The binder, an antibody Fv, covers a largely helical, arginine-rich surface of a MerR family transcriptional regulator from Acidimicrobiia. Nothing here is measured: the structures and all changes in binding are computed predictions.

Target: MDVLTIGELAREAGVNVETVRYYERRGLIEEPPRSASGYRQYSADDLWRLRFIGRAKQLGFTLREITEIFGSEYRRSPTTILEAARSKLASVEARQQDLVTLRKRLERLVQLCEEGDPGACAALDVVS

Starting design: VH: EVQLVESGGGLVRPGRSLRLSCTVSGFTLSNNDMSWVRQAPGKGLEWISFIDNKRDRETKEYAASVKGRFTISRDDSKNIAYLQMNSLKTEDTAVYYCTREEEVKRPPINSFYLDVWGQGTTVTVSS VL: DIQMTQSPSSLSASVGDRVTITCRTSQDIGDKLAWYQQKPGKAPKLLIFDADTLHTGVPSRFSGSGSGTVFTLTISSLQPEDFAAYYCQQDEDPLLTFGQGTRLEIK

In silico complex, binder last:
Amino acid sequence: MDVLTIGELAREAGVNVETVRYYERRGLIEEPPRSASGYRQYSADDLWRLRFIGRAKQLGFTLREITEIFGSEYRRSPTTILEAARSKLASVEARQQDLVTLRKRLERLVQLCEEGDPGACAALDVVS
Amino acid sequence: EVQLVESGGGLVRPGRSLRLSCTVSGFTLSNNDMSWVRQAPGKGLEWISFIDNKRDRETKEYAASVKGRFTISRDDSKNIAYLQMNSLKTEDTAVYYCTREEEVKRPPINSFYLDVWGQGTTVTVSS
Amino acid sequence: DIQMTQSPSSLSASVGDRVTITCRTSQDIGDKLAWYQQKPGKAPKLLIFDADTLHTGVPSRFSGSGSGTVFTLTISSLQPEDFAAYYCQQDEDPLLTFGQGTRLEIK
């Protein structure tokens, strides 16, 4: 693949130019070499990295996690990706369980206040 | 002494334009990224625009609330940043701050925070 | 966009009190959170970045903690100059967002 301008890179990756600059500022993609006329020259590897970052963000990974686990290294193995995905999934499941618990308590409170004991309703007597 | 001084605020009617200036002293604008943040009366802070320091291919960002109407720019030789505000609406009424983004090198991911703020300039958009 | 929700929206406290302000985010932002202080009629001032790192010149009574989606700002012994509005701000996504603010009032 030939050298890409920042505009071509952004278009090919489906992001705006500001997103490319942001990831460069943050260190997720390296500052590219410049042409004799001074404009940035991005590579196919930069395009792949930018697409990878986009997909990882959609899965809820932070920028730090992306660099630590899913960086641009070609050594990313299915096993390494699986372990990172399992860790993220466990974190998401823990937050989901907290929300399920909260939902059940609020459902009981609604029931208690609509049909139950006024004193227990006023005391929020559904926490256990 | 590091300072940012905003100017150009005032009272304007809806649909009109204003240009804000941010004069920098105590550091070199050309080496720094800049943002504009606004605060409507009695409300919280809203980031609205960013410009980096890369002279060849300046990157500019805008909040959705102002995109297409506002244009950020810089004149590094004068140490002045600008915010051109077109098609002003009553909801653009606010104090406008210019701010400096500070880069903190933190492997693997650098951090950026708004470490220097001007005192703000007030824009009132009213019939 | 990453939504930032602060609690409480306001609180009253006395000089010498320990106060805690919470910022919750709609997405995991790692440790990319800053805290700002704003006194009435003044510009905001950076207090803490990267969740727990004090900015230069900030008194040690201020501290920050948290990661992921829940963050706290703590003032260990409230001083008269600390009565102000406090804002959290994320730096994980390109579009910076602030919390709605917390007013800390005397009494």

Binder residues carry H: (heavy) or L: (light), numbered sequentially along each chain; target residues have no prefix. One target helix presents R21, Y22, R25 and R26, with R34 and R40 in nearby loops and a second patch running from K57 to E68. Each variant is compared with the reference, the best design so far, initially the starting design.

## Variant 1

H:D52P replaces a salt bridge partner of R21, H:F112M a ring against R25 and R26, and L:P94A a proline against Y22. Predicted affinity is about unchanged, and the reference stays. Methionine and alanine keep the old packing. H:P52 only grazes R21, but H:D56 now pairs with that arginine, perhaps compensating.

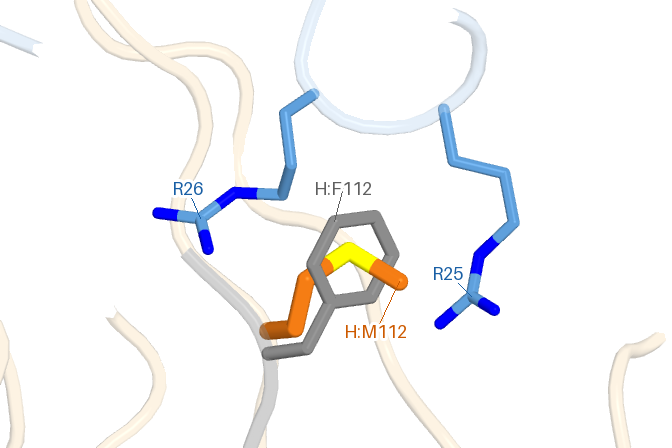
H:F112M beside R25 and R26, with the old side chain gray, the new one orange and target residues blue. In every panel, a dashed line is a polar contact in that particular model; a bond that most other predictions lack is treated as absent in the text.

## Variant 2

H:D56Q alters the partner of R34, and L:D31W a residue without steady contact. L:E92I replaces a glutamate that pairs with K57, packs against T62 and L63, and hydrogen-bonds to the L63 backbone and, through its own backbone, to Y22. Predicted affinity is much lower. No reliable pose emerges; losing three carboxylates against a basic surface is a plausible cause.

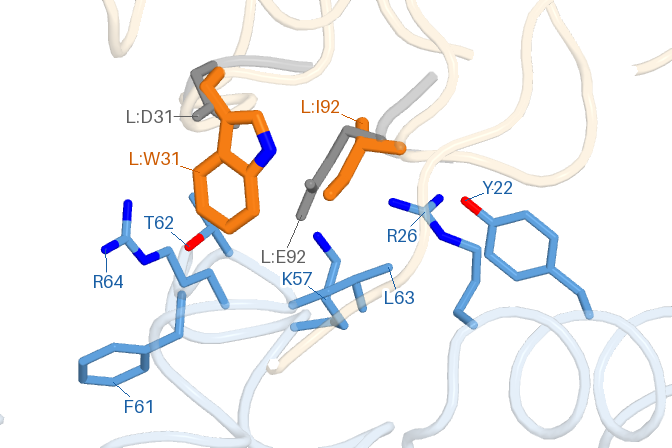
L:E92I and L:D31W overlaid on the reference pose, near Y22, K57, L63 and R64.

## Variant 3

H:F112E changes the ring lying on R25 and R26, and L:P94D the proline on Y22. The pair has lower predicted affinity. With the binding mode uncertain, neither mutation can be singled out.

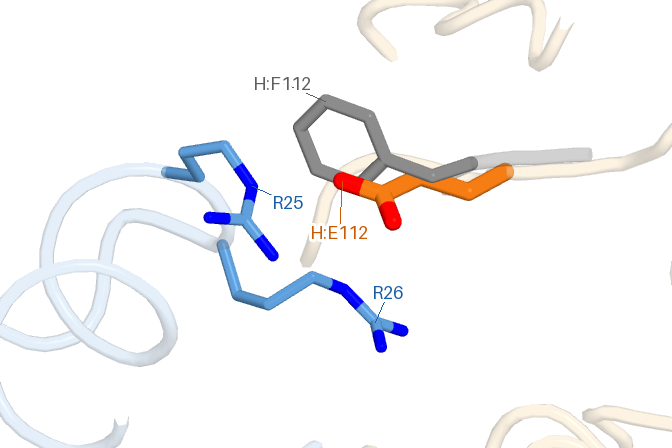
H:F112E with R25 and R26.

## Variant 4

H:F112E, at the same two arginines, now accompanies H:D56S, which replaces the aspartate bridging to R34. Predicted affinity is lower, and no dependable pose explains why. Glutamate might be expected to suit arginine neighbours, but charge matching is evidently not enough in this combination.

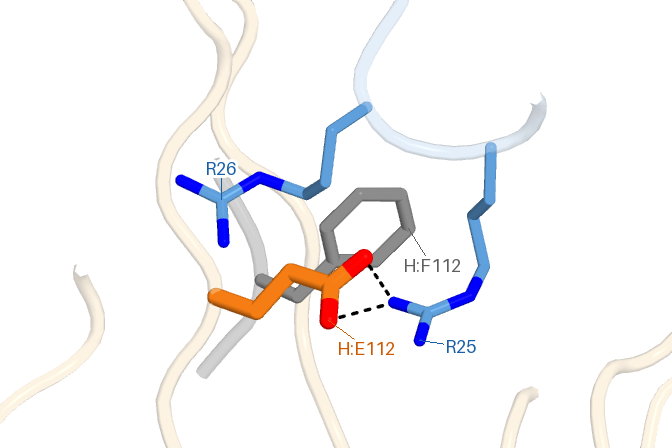
H:F112E next to R25 and R26.

## Variant 5

H:F50Q replaces a ring packed against R25, while L:E92D shortens the glutamate reaching K57 and L63. The result is much lower predicted affinity, without a trustworthy pose. Aspartate keeps the charge but may fall short of its partners, and glutamine offers arginine no aromatic face.

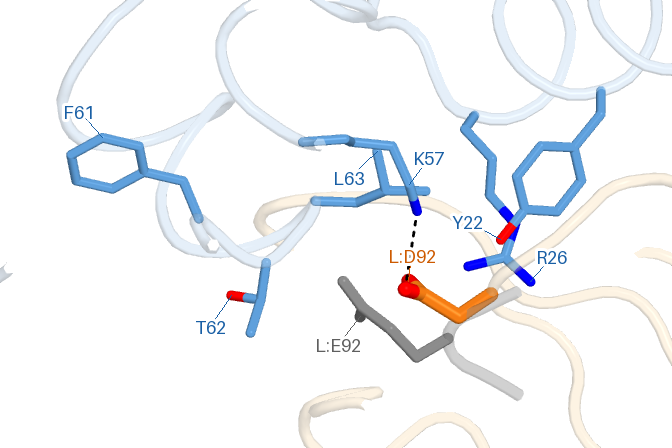
L:E92D with Y22, K57, T62 and L63.

## Variant 6

H:F50I changes the ring on R25, and L:I29L a residue that brushes T62. L:D28F replaces an aspartate that rests on T62 and pairs with K88, though close to the like-charged E65. Predicted affinity is lower and the pose unresolved. Any relief from E65 may be outweighed by losing the salt bridge or the ring.

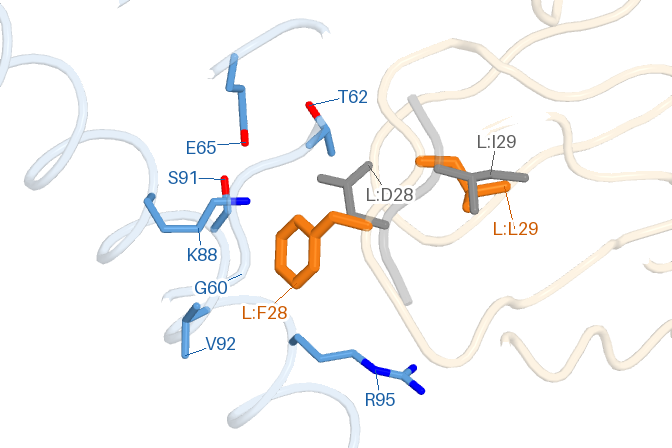
L:D28F and L:I29L near T62, E65 and K88.

## Variant 7

H:F50Y adds a hydroxyl to the ring on R25, L:E92T replaces the partner of K57 and L63, and L:D93A trims a marginal neighbour of Y22. Together they give much lower predicted affinity. No convincing pose is found. Threonine lacks both the charge and the reach of glutamate, so this says little about tyrosine at H:50.

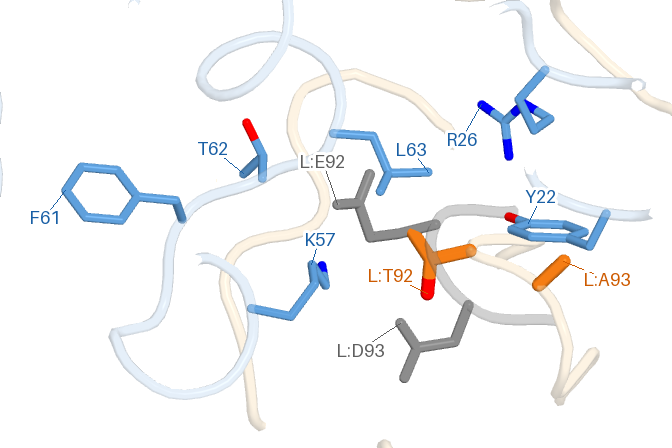
L:E92T and L:D93A placed on the reference pose, with Y22, K57 and L63.

## Variant 8

H:R57F replaces an arginine packed against Y39, and L:D28W the aspartate at T62 and K88. Predicted affinity is much lower, and the binder cannot be placed with confidence. As in variant 6, a bulky ring at L:28 forfeits the pairing with K88, which may contribute.

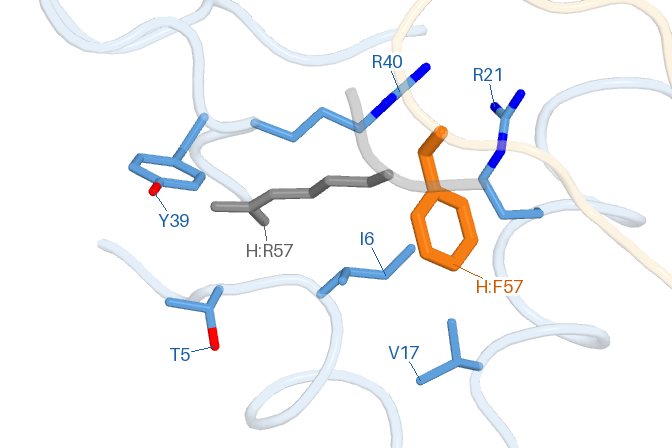
H:R57F among I6, R21, Y39 and R40.

## Variant 9

Three mutations fall in CDR-H3: H:P108L, where proline contacts R64 and T67; H:I109L, where isoleucine contacts R26, L28, L63 and T67; and H:F112E, at R25 and R26. Predicted affinity is higher, and this becomes the reference.

H:L108 packs against E68, and H:L109 against R26, L63 and R64. H:E112 still rests on R26 and forms a salt bridge with R25, which H:E101 gives up. L:D31 gains a bridge to R64. Since H:F112E also appears in two variants with lower predicted affinity, its value may depend on its neighbours; the leucines could seat the loop more suitably.

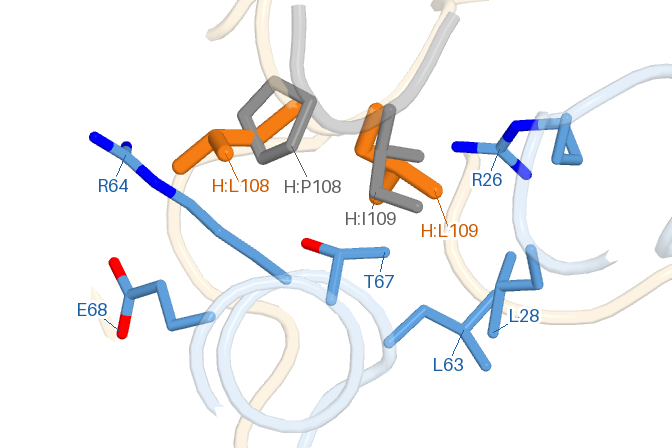
H:I109L and H:P108L with R26, L63, R64, T67 and E68.

## Variant 10

H:N31D changes a residue with no steady contact, and H:D52E lengthens the partner of R21. The model gives higher predicted affinity, so both are carried forward. H:E52 packs against R21 and bridges to both R21 and R25, while H:D33 loses its bridge to R25. The extra methylene probably supplies the reach. H:D31 still makes no steady contact, though its charge could help at a distance.

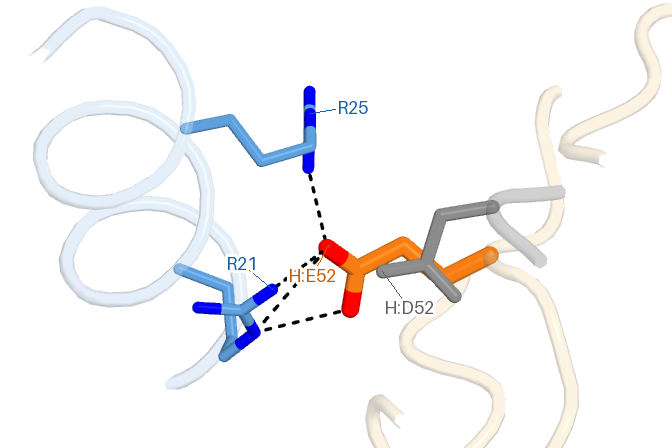
H:D52E with R21 and R25.

## Variant 11

H:L108W enlarges a leucine that now packs against R64 and E68, its backbone bonded to T67. L:E92D shortens the partner of K57 and L63. Predicted affinity is much lower, with no reliable pose. The echo of variant 5 suggests that length matters at L:92, although tryptophan may also crowd the helix.

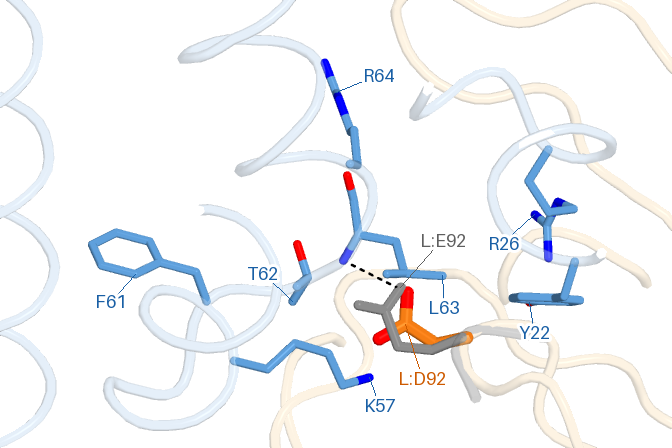
L:E92D near K57, T62, L63 and R64.

## Variant 12

H:D56N neutralizes an aspartate now bridging R21, R34 and R40. H:L108G strips the side chain from R64 and E68, and L:D91N neutralizes the partner of R26. These give much lower predicted affinity. The binder adopts a different pose: H:N56 meets R26, the H:G108 backbone bonds to target S91, and L:N91 has no steady contact. Removing several anchors at once probably releases the original arrangement.

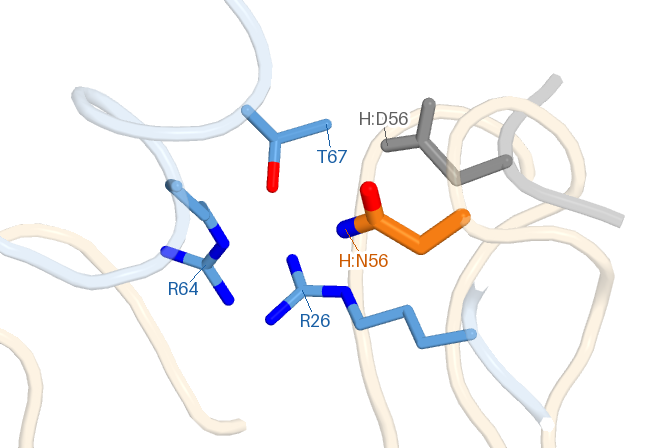
H:D56N with R26, R64 and T67, the old binder overlaid on the new pose.

## Variant 13

H:F50I, L:E92L and L:P94D replace, respectively, the ring on R25, the glutamate at K57 and L63, and the proline on Y22. Predicted affinity is much lower and the binding mode uncertain. Leucine might pack against L63, but it can neither pair with lysine nor accept a backbone hydrogen bond.

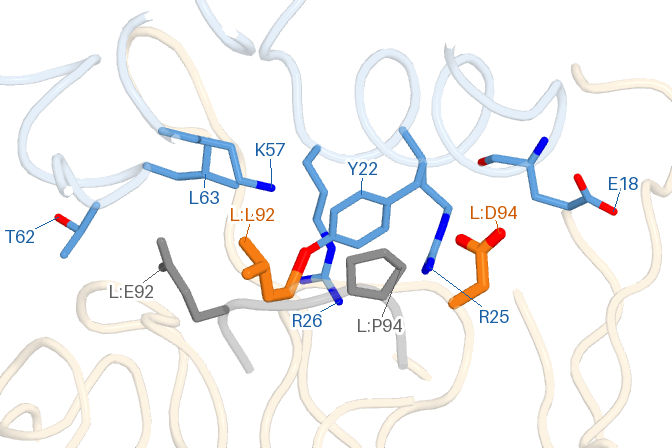
L:E92L and L:P94D with Y22, K57 and L63.

## Variant 14

H:E52Q, L:D31N and L:D91G each remove a carboxylate: the first pairs with R21 and R25, the second with R64, the third with R26. Much lower predicted affinity follows, and no dependable pose. Amides can still hydrogen-bond, but they likely cannot replace charge opposite so many arginines.

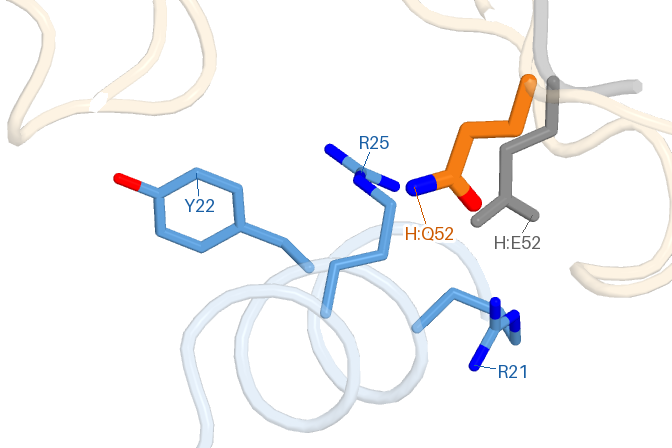
H:E52Q superposed on the reference pose, with R21, Y22 and R25.

## Variant 15

H:E52Y replaces the bridge to R21 and R25, H:D56E lengthens the partner of R21, R34 and R40, and H:E112F restores the original ring in place of a bridge to R25. Predicted affinity is much lower. Both rings pack against arginines, while H:E56 keeps R21 and R40 but loses R34. H:D33 and H:E101 resume pairing with R25, apparently a poor substitute for the two glutamates. H:L108 also loses its bond to T67.

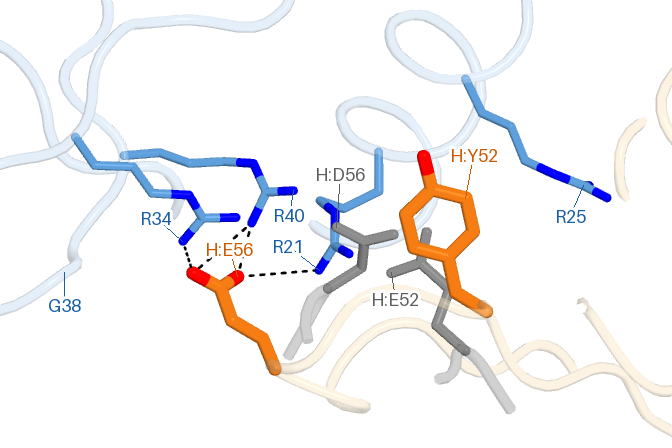
H:D56E and H:E52Y with R21, R25, R34 and R40.

## Variant 16

H:R57L changes an arginine that now just skims R40, H:E112F replaces the glutamate bridging R25, and L:D93S alters a marginal contact with Y22. The set has much lower predicted affinity. H:L57 packs against I6 and R21, H:F112 against R25 and R26, and L:S93 stays marginal. The H:L108 bond to T67 and the L:D31 bridge to R64 disappear. Variant 15 shares the reversion, suggesting that this version of CDR-H3 prefers glutamate.

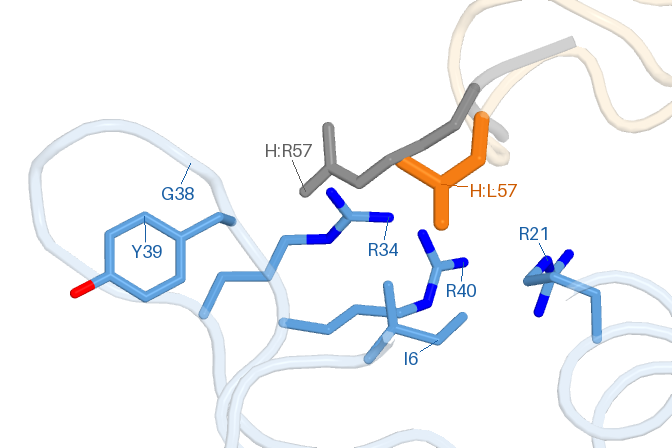
H:R57L near I6, R21, Y39 and R40.

## Variant 17

H:D56S replaces the aspartate paired with R21, R34 and R40. H:R57G removes the side chain skimming R40, and L:K32S a lysine close to the like-charged R26. Predicted affinity is higher, and the variant becomes the reference.

H:S56 hydrogen-bonds to R21 and R40 through its backbone, H:G57 remains marginal, and L:S32 hydrogen-bonds to R26. The backbones of L:D91 and L:D93 take over bonding to Y22 from L:E92. Shedding two positive charges probably offsets the lost salt bridges, a compensation that H:D56S lacks in variant 4.

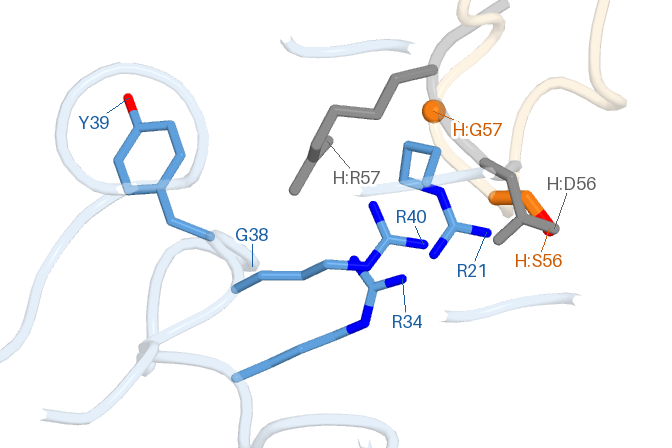
H:D56S and H:R57G with R21, R34 and R40.

## The resulting design

Variant 17 is the best overall, with a confidently modelled interface and much higher predicted affinity than the start. It carries H:N31D, H:D52E, H:D56S, H:R57G, H:P108L, H:I109L, H:F112E and L:K32S.

Final design: VH: EVQLVESGGGLVRPGRSLRLSCTVSGFTLSDNDMSWVRQAPGKGLEWISFIENKRSGETKEYAASVKGRFTISRDDSKNIAYLQMNSLKTEDTAVYYCTREEEVKRPLLNSEYLDVWGQGTTVTVSS VL: DIQMTQSPSSLSASVGDRVTITCRTSQDIGDSLAWYQQKPGKAPKLLIFDADTLHTGVPSRFSGSGSGTVFTLTISSLQPEDFAAYYCQQDEDPLLTFGQGTRLEIK

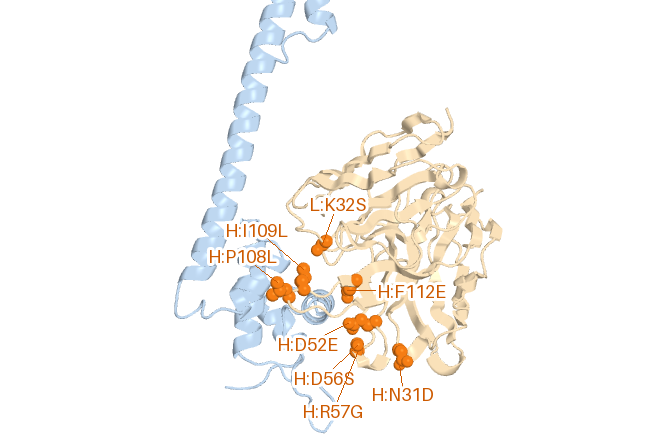
The whole final complex, target pale blue and binder pale orange, with side chains that differ from the start as orange spheres.

## What this target wants

No mutation is tested alone, so these preferences are inferences. The predictions favor carboxylates that reach the basic residues: glutamate at H:52 for R21 and R25, and aspartate at L:91 for R26, L:31 for R64 and L:28 for K88. The most consistent signal is glutamate at L:92, spanning K57 and the L63 backbone; every variant replacing it has much lower predicted affinity.

Around these charges, the predictions favor phenylalanine at H:50 against R25, and leucines at H:108 and H:109 together with glutamate at H:112. H:N110, never varied, hydrogen-bonds to R25 and R26. Small neutral residues suit H:56, H:57 and L:32 as a set. The predictions argue against positive charge beside the arginines, bulky rings at L:28, aspartate at L:94, and shortening or neutralizing L:E92.